User: The target is the phosphomevalonate dehydratase small subunit from Methanococcoides burtonii.

Target sequence: MVTIKIECRTIARGVAEGEVLLSEDALSFLGNVDPKTGVVVDPGHAIYGECIRDKILVFPHGKGSTVGSYVIYQLKKNNVSPAAMINIDSEPIVAVGAIISDIPLVDRLDKDPFTIFKNGDRVKVDSTSGFVELMDR

Starting nanobody sequence: QLQLVESGGGLVQAGGSMRLSCAASGFIFDYIVGWHRQAPGKQRELVAKIFMDLTKYDDSVKGRFTISRDNTKNTVYLQMNSLKVEDTAVYYCAAIYLTSSGRLEYWGQGTQVTVSS

The two are predicted to dock like this:
Amino acid sequence: MVTIKIECRTIARGVAEGEVLLSEDALSFLGNVDPKTGVVVDPGHAIYGECIRDKILVFPHGKGSTVGSYVIYQLKKNNVSPAAMINIDSEPIVAVGAIISDIPLVDRLDKDPFTIFKNGDRVKVDSTSGFVELMDR
Amino acid sequence: QLQLVESGGGLVQAGGSMRLSCAASGFIFDYIVGWHRQAPGKQRELVAKIFMDLTKYDDSVKGRFTISRDNTKNTVYLQMNSLKVEDTAVYYCAAIYLTSSGRLEYWGQGTQVTVSS
């Protein structure tokens, strides 16, 4: 096993591990994601048709209204939330949703996650300690 | 600077009830507010948190504890029912405010809850 550790900023504490799903598009949780299934249902979105359940979901930032925080909460209640989230720079909507839902969230990685990760990579997010580990390549 | 003052702690028999209050010195509507507890020799642990009308509870207190808020008084409550000896701890109120530039986190000084058998 080859591991790479990347330092990051802690937004929502926790530790999780899973497969990376990269979204180059920002996410509006209200409108892009079905809270019952975790599937991206907006046909115009870069990851349309993908399921975010149990993924290490990588996206630049959230967008839209504070209702997006409620959608993240509903995803967690329905057991279809990501295992963790990685942002370039988090904004308050996703950050609040992550914190109230106990979904680990980090941002400002020392290396660009869109350069160093590929879909399917196995990653550990240790938001509590402030690092991300690329475990499988 | 936001200040948080916990109150309502004390001694209670097992099976009893108690309500804790966390009074904030300013408006806390859009803060995430939580109750944490620390028993002697143990790490501080989350008990419950609230953001607007969303709540989340630790599994050890689900069904027994209720977090609520009164925005007109800038106060968050923890109603604790069916108390157990294991609930004995210092209870702390914490509030988190998120901005585009960072995270502000405020803590109270704590209130002791002691549950006797």
């Amino acid at each position: 096993m080859v591991t790479i550790k990347i330092e990051c900023r802690t937004i929502a504490r926790g530790v999780a591990e899973g497969e990376v799903l990269l979204s180059e598009d920002a996410l509006s949780f209200l409108g892009n994601v079905d809270p019952k299934t975790g599937v991206v249902v907006d046909p115009g979105h870069a990851i349309y048709g993908e399921c975010i359940r149990d993924k290490i979901l990588v996206f630049p930032h959230g967008k839209g209204s504070t209702v997006g925080s409620y959608v993240i909460y509903q995803l967690k209640k329905n057991n279809v939330s990501p295992a963790a989230m990685i942002n370039i720079d988090s904004e308050p909507i996703v950050a609040v949703g992550a914190i109230i839902s106990d979904i680990p969230l980090v941002d400002r990685l020392d290396k660009d996650p869109f350069t160093i990760f590929k879909n399917g990579d196995r990653v550990k997010v240790d938001s509590t300690s402030g690092f991300v580990e690329l475990m499988d390549r | 600077q936001l200040q948080l003052v916990e109150s309502g702690g004390g001694l209670v028999q097992a099976g009893g009830s108690m309500r804790l209050s966390c009074a904030a010195s300013g408006f806390i509507f859009d803060y995430i507010v939580g109750w944490h507890r620390q028993a002697p020799g143990k790490q501080r642990e989350l008990v419950a948190k609230i953001f607007m009308d969303l709540t989340k509870y630790d599994d050890s207190v689900k069904g027994r504890f209720t977090i609520s808020r009164d925005n007109t008084k800038n106060t968050v409550y923890l109603q604790m029912n069916s108390l157990k000896v294991e609930d004995t701890a210092v209870y702390y109120c914490a509030a988190i405010y998120l901005t585009s530039s960072g995270r502000l986190e405020y803590w109270g000084q704590g209130t002791q809850v002691t549950v006797s058998s």

All structures and outcomes here are model predictions rather than experimental findings.

What does mutating the binder's Phe51 to Trp do?

Model: Phe51 to Trp gives a better predicted binder. In CDR2, Phe51 rests against the target's Val96 and Ile100. The larger indole keeps both and also reaches target Ser69 and Tyr70, so wider coverage of this helical surface probably helps here. This mutant becomes the running best.

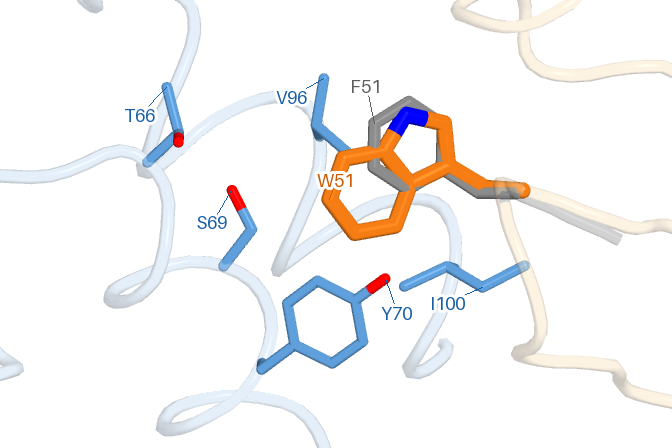
Phe51 to Trp, with the old side chain gray, the new one orange, and target residues including Ser69, Tyr70, Val96 and Ile100 blue. Here and below, any dashes link polar atoms that lie close in one sampled model; the text goes by what most predictions agree on, which may be fewer bonds.

User: What about Leu54 to Met in the binder?

Model: Predicted binding is weaker with Leu54 to Met. This CDR2 leucine lies against the target's Tyr70, Tyr73 and Ile100. The mutant cannot be placed reliably, so its contacts offer no explanation. The running best keeps Leu54.

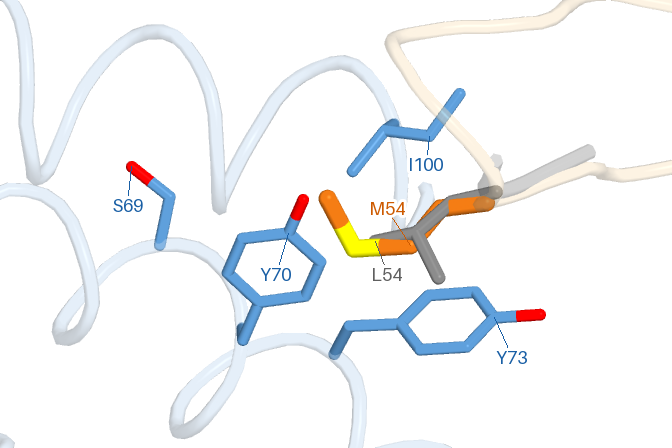
Leu54 to Met, with target Tyr70, Tyr73 and Ile100.

User: And Trp51 to Phe together with Lys56 to Arg?

Model: The pair leaves predicted binding about the same. Phe51 gives up target Ser69 and Tyr70. In CDR2, Arg56 keeps lysine's salt bridge to target Asp102, reaches Tyr73 and hydrogen-bonds to the Ile100 backbone, though it approaches the target's positive Lys76. Gains and losses may cancel. Neither mutation is kept.

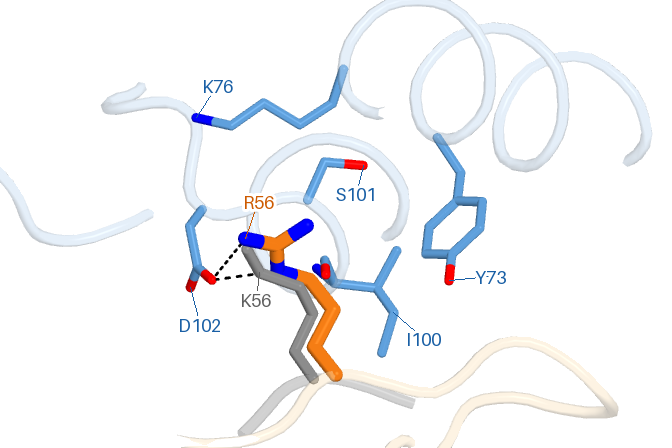
Lys56 to Arg, with target Tyr73, Lys76, Ile100 and Asp102.

User: How does Leu54 to Phe fare?

Model: Leu54 to Phe makes a far poorer predicted binder, with no trustworthy placement on the target. A rigid ring may not fit where leucine meets target Tyr70, Tyr73 and Ile100, but that is only an inference. The mutation is dropped.

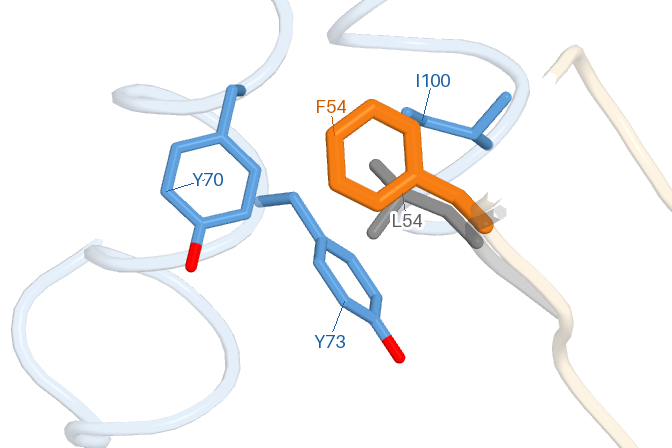
Leu54 to Phe, beside target Tyr70, Tyr73 and Ile100.

User: What happens with Ile50 to Leu and Leu98 to Trp?

Model: Together they weaken predicted binding. Binder residue 50 only grazes target Ile100 either way. In CDR3, Leu98 covers the target's Pro92, Ala95, Val96 and Ile99, whereas Trp98 trades the last two for Ile11. Binder Thr55 also loses its backbone hydrogen bond to target Tyr73. The bulky ring may unsettle the fit, although neither mutation is isolated. Both are discarded.

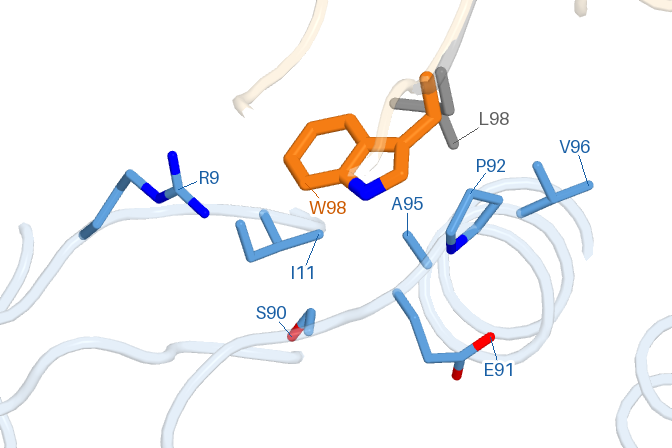
Leu98 to Trp, with target Ile11, Pro92, Ala95 and Val96.

User: What does Ile32 to Val do?

Model: Predicted binding is essentially unchanged by Ile32 to Val. Both branched side chains reach from CDR1 to target Val96 and Ile99, which suggests that the shorter one suffices. Nearby, binder Ile96 picks up target Ile99, while binder Leu98 leaves Val96 and Ile99 for Ile11. Ile32 stays.

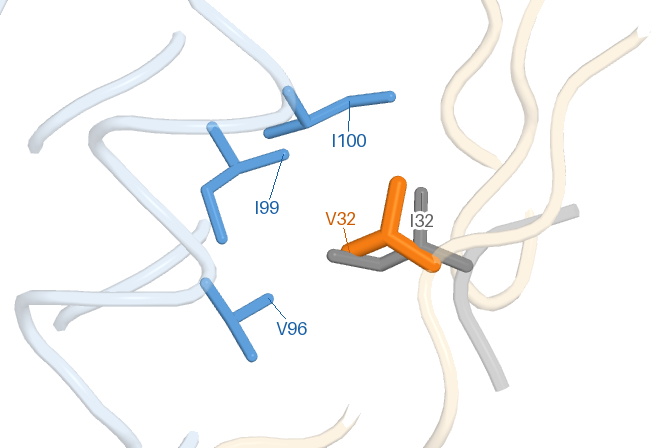
Ile32 to Val, with target Val96, Ile99 and Ile100.

User: How about the binder's Lys56 to Met and Ser100 to Glu?

Model: This mutant is a better predicted binder. Met56 still touches target Ser101 but gives up the salt bridge to Asp102, so that bridge appears dispensable. In CDR3, Glu100 settles against target Pro92, which serine only brushed. Either mutation could be responsible, and both enter the running best.

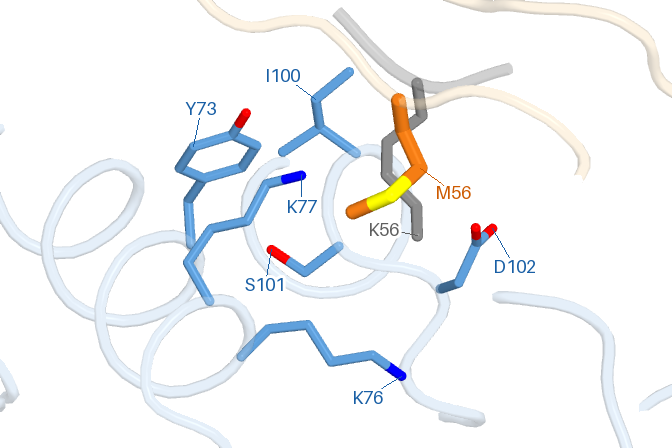
Lys56 to Met, with target Tyr73, Ser101 and Asp102.

User: What about combining Leu54 to Met, Leu98 to Val and Arg103 to Met?

Model: Predicted binding is stronger with these three. Met54 keeps target Tyr70 and Tyr73 but loses Ile100, and the smaller Val98 meets target Pro92 and Val96, leaving Ala95 and Ile99. Binder Asp53 loses its hydrogen bond to Tyr70. In CDR3, Met103 replaces a hydrogen bond to the target's Ile11 backbone with nonpolar contact, and removes a positive charge near target Arg13.

Relieving that repulsion may help, but the credit cannot be assigned. Met54 was unfavorable alone, so its effect is either outweighed or dependent on context. All three carry forward.

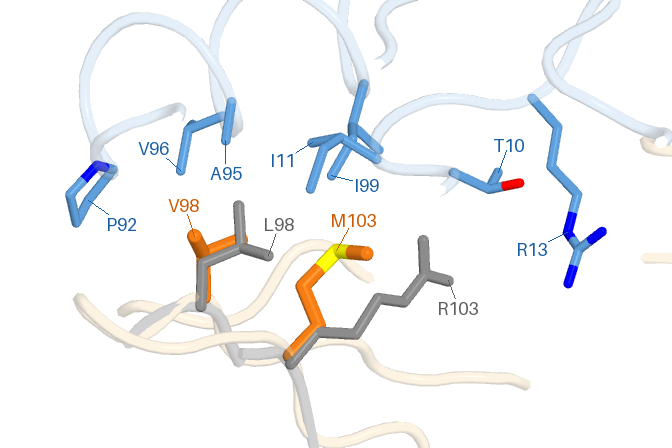
Leu98 to Val and Arg103 to Met, with target Ile11, Arg13, Pro92 and Val96.

User: And the binder's Ile96 to Leu?

Model: Ile96 to Leu yields a slightly better predicted binder. This CDR3 isoleucine has no lasting contact with the target, while leucine reaches Ile99, perhaps because it branches farther from the backbone. Elsewhere, binder Met56 loses contact with target Tyr73, and binder Ser101 loses a backbone hydrogen bond to target Arg9. Leu96 joins the running best.

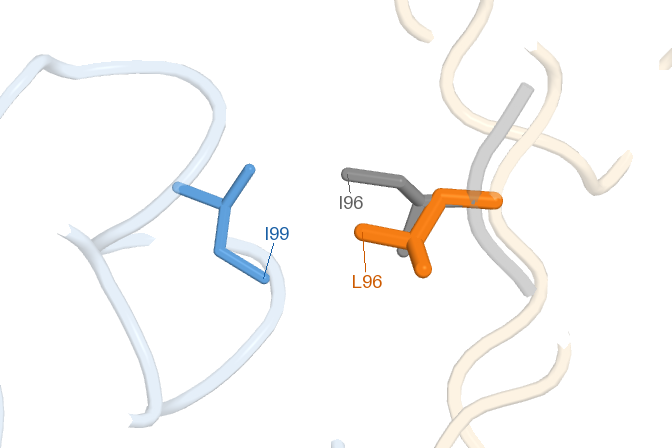
Ile96 to Leu, with target Ile99.

User: What comes of Lys49 to His, Met52 to Ile and Glu100 to Gly?

Model: Predicted binding is far weaker, and the nanobody sits differently on the target. In CDR2, Lys49 had hydrogen-bonded to the target's Ile99 backbone, lain against Ile100 and formed a salt bridge with Asp102. His49 instead meets target Glu91, Pro92 and Ile93. Ile52 loses methionine's contact with target Tyr70, and Gly100 leaves Pro92 for a backbone hydrogen bond to target Tyr73.

Shorter and mostly neutral, histidine probably cannot replace the lysine, though the other mutations may contribute. None is kept.

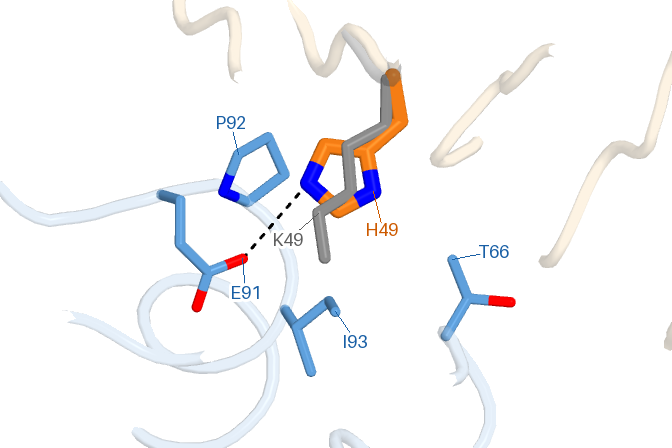
Lys49 to His, with the old binder laid onto the new pose beside target Glu91, Pro92 and Ile93.

User: What does Ile32 to Trp do?

Model: With Ile32 to Trp, the nanobody is a far poorer predicted binder. Isoleucine sits against target Val96 and Ile99, while the mutant has no dependable binding geometry. Since valine is tolerated, the site plausibly lacks room for an indole. Ile32 remains.

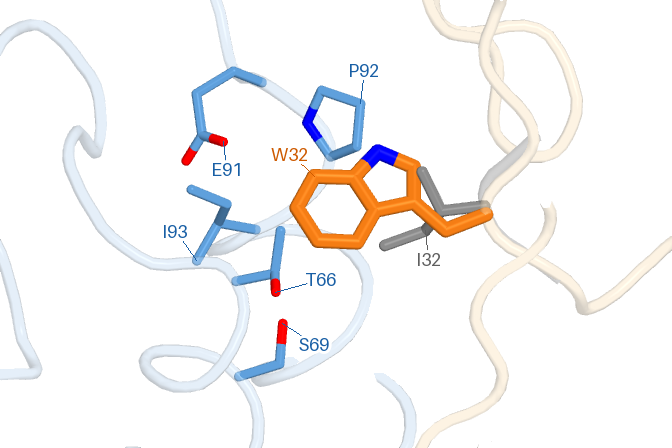
Ile32 to Trp, with the old binder laid onto the new pose near target Thr66, Ser69, Glu91, Pro92 and Ile93.

User: How about Trp51 to Phe, Met52 to Gln and Tyr97 to Arg?

Model: These make predicted binding slightly stronger. Phe51 keeps target Val96 and Ile100 but releases Ser69 and Tyr70, and Gln52 also lets go of Tyr70. Binder residue 97, in CDR3, makes no consistent contact before or after. Binder Met54 gains target Ile100, but the contacts do not clearly explain the improvement. All three enter the running best.

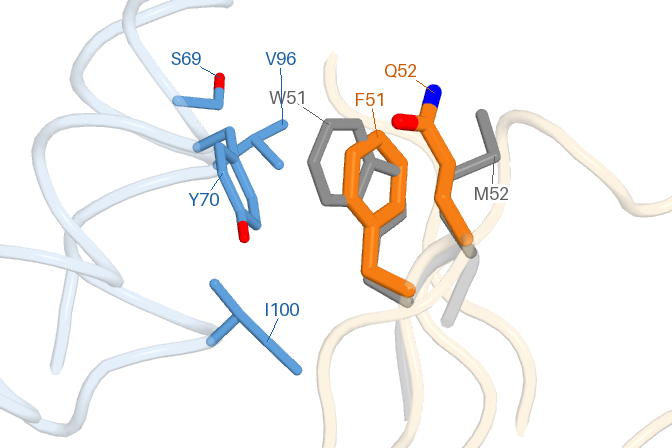
Trp51 to Phe and Met52 to Gln, with target Ser69, Tyr70, Val96 and Ile100.

User: And the binder's Asp53 to Glu with Ser101 to Arg?

Model: This mutant is a comparable predicted binder. The longer Glu53 just brushes target Tyr70, where aspartate has no stable contact, and binder residue 101 engages nothing steadily in either form. Both positions seem peripheral, and neither mutation is retained.

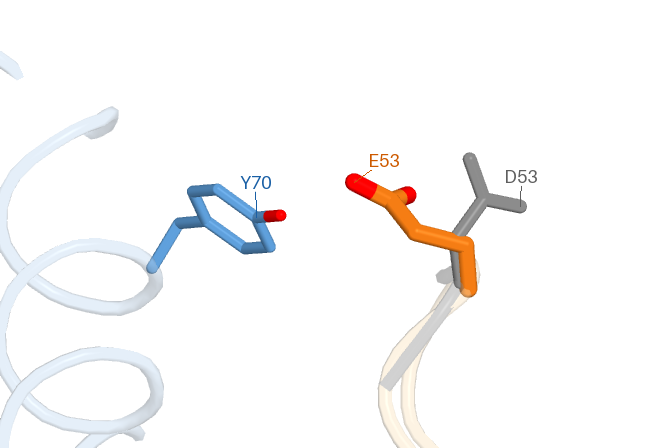
Asp53 to Glu, with target Tyr70.

User: What about the binder's Thr99 to Phe?

Model: Thr99 to Phe makes no real difference to predicted binding. Either CDR3 side chain only skims target Pro92, so the ring apparently finds little to bury. Thr99 stays.

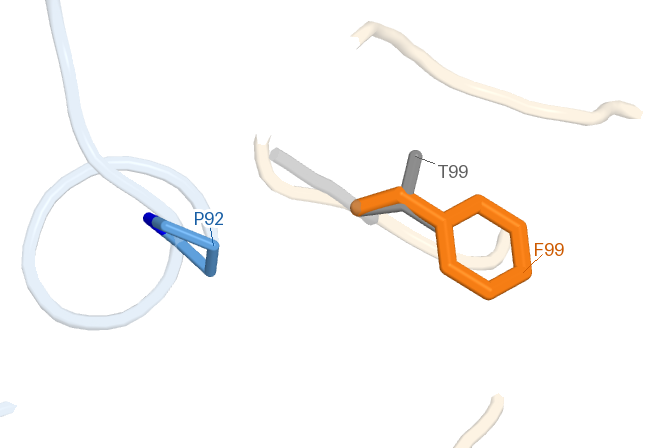
Thr99 to Phe, with target Pro92.

User: Which design is best overall?

Model: It is the current running best, a far better predicted binder than the start. It carries Met52 to Gln, Leu54 to Met, Lys56 to Met, Ile96 to Leu, Tyr97 to Arg, Leu98 to Val, Ser100 to Glu and Arg103 to Met, with Phe51 restored.

Final sequence: QLQLVESGGGLVQAGGSMRLSCAASGFIFDYIVGWHRQAPGKQRELVAKIFQDMTMYDDSVKGRFTISRDNTKNTVYLQMNSLKVEDTAVYYCAALRVTESGMLEYWGQGTQVTVSS

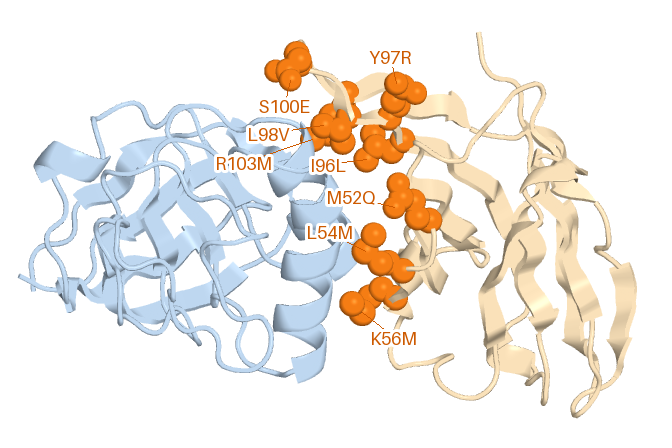
The whole final complex, with the target pale blue, the binder pale orange and side chains that differ from the start as orange spheres.

User: What does this target want from a binder?

Model: The predictions favor nonpolar coverage of the target's helical Pro92, Val96, Ile99 and Ile100. On the binder, that means Ile or Val at 32, an aromatic ring at 51, Leu at 96 and a modest aliphatic side chain at 98. Leu or, in some combinations, Met at 54 covers target Tyr70 and Tyr73.

Around that patch, the favored designs keep binder Lys49 paired with target Asp102, and the Thr55 backbone bonded to target Tyr73. They also carry Glu at 100 and uncharged Met at 56 and 103, each supported only alongside other mutations.

The predictions argue against large rings at binder positions 32 and 54. Less certainly, because those mutations came in groups, they also disfavor Trp at 98 and replacing Lys49.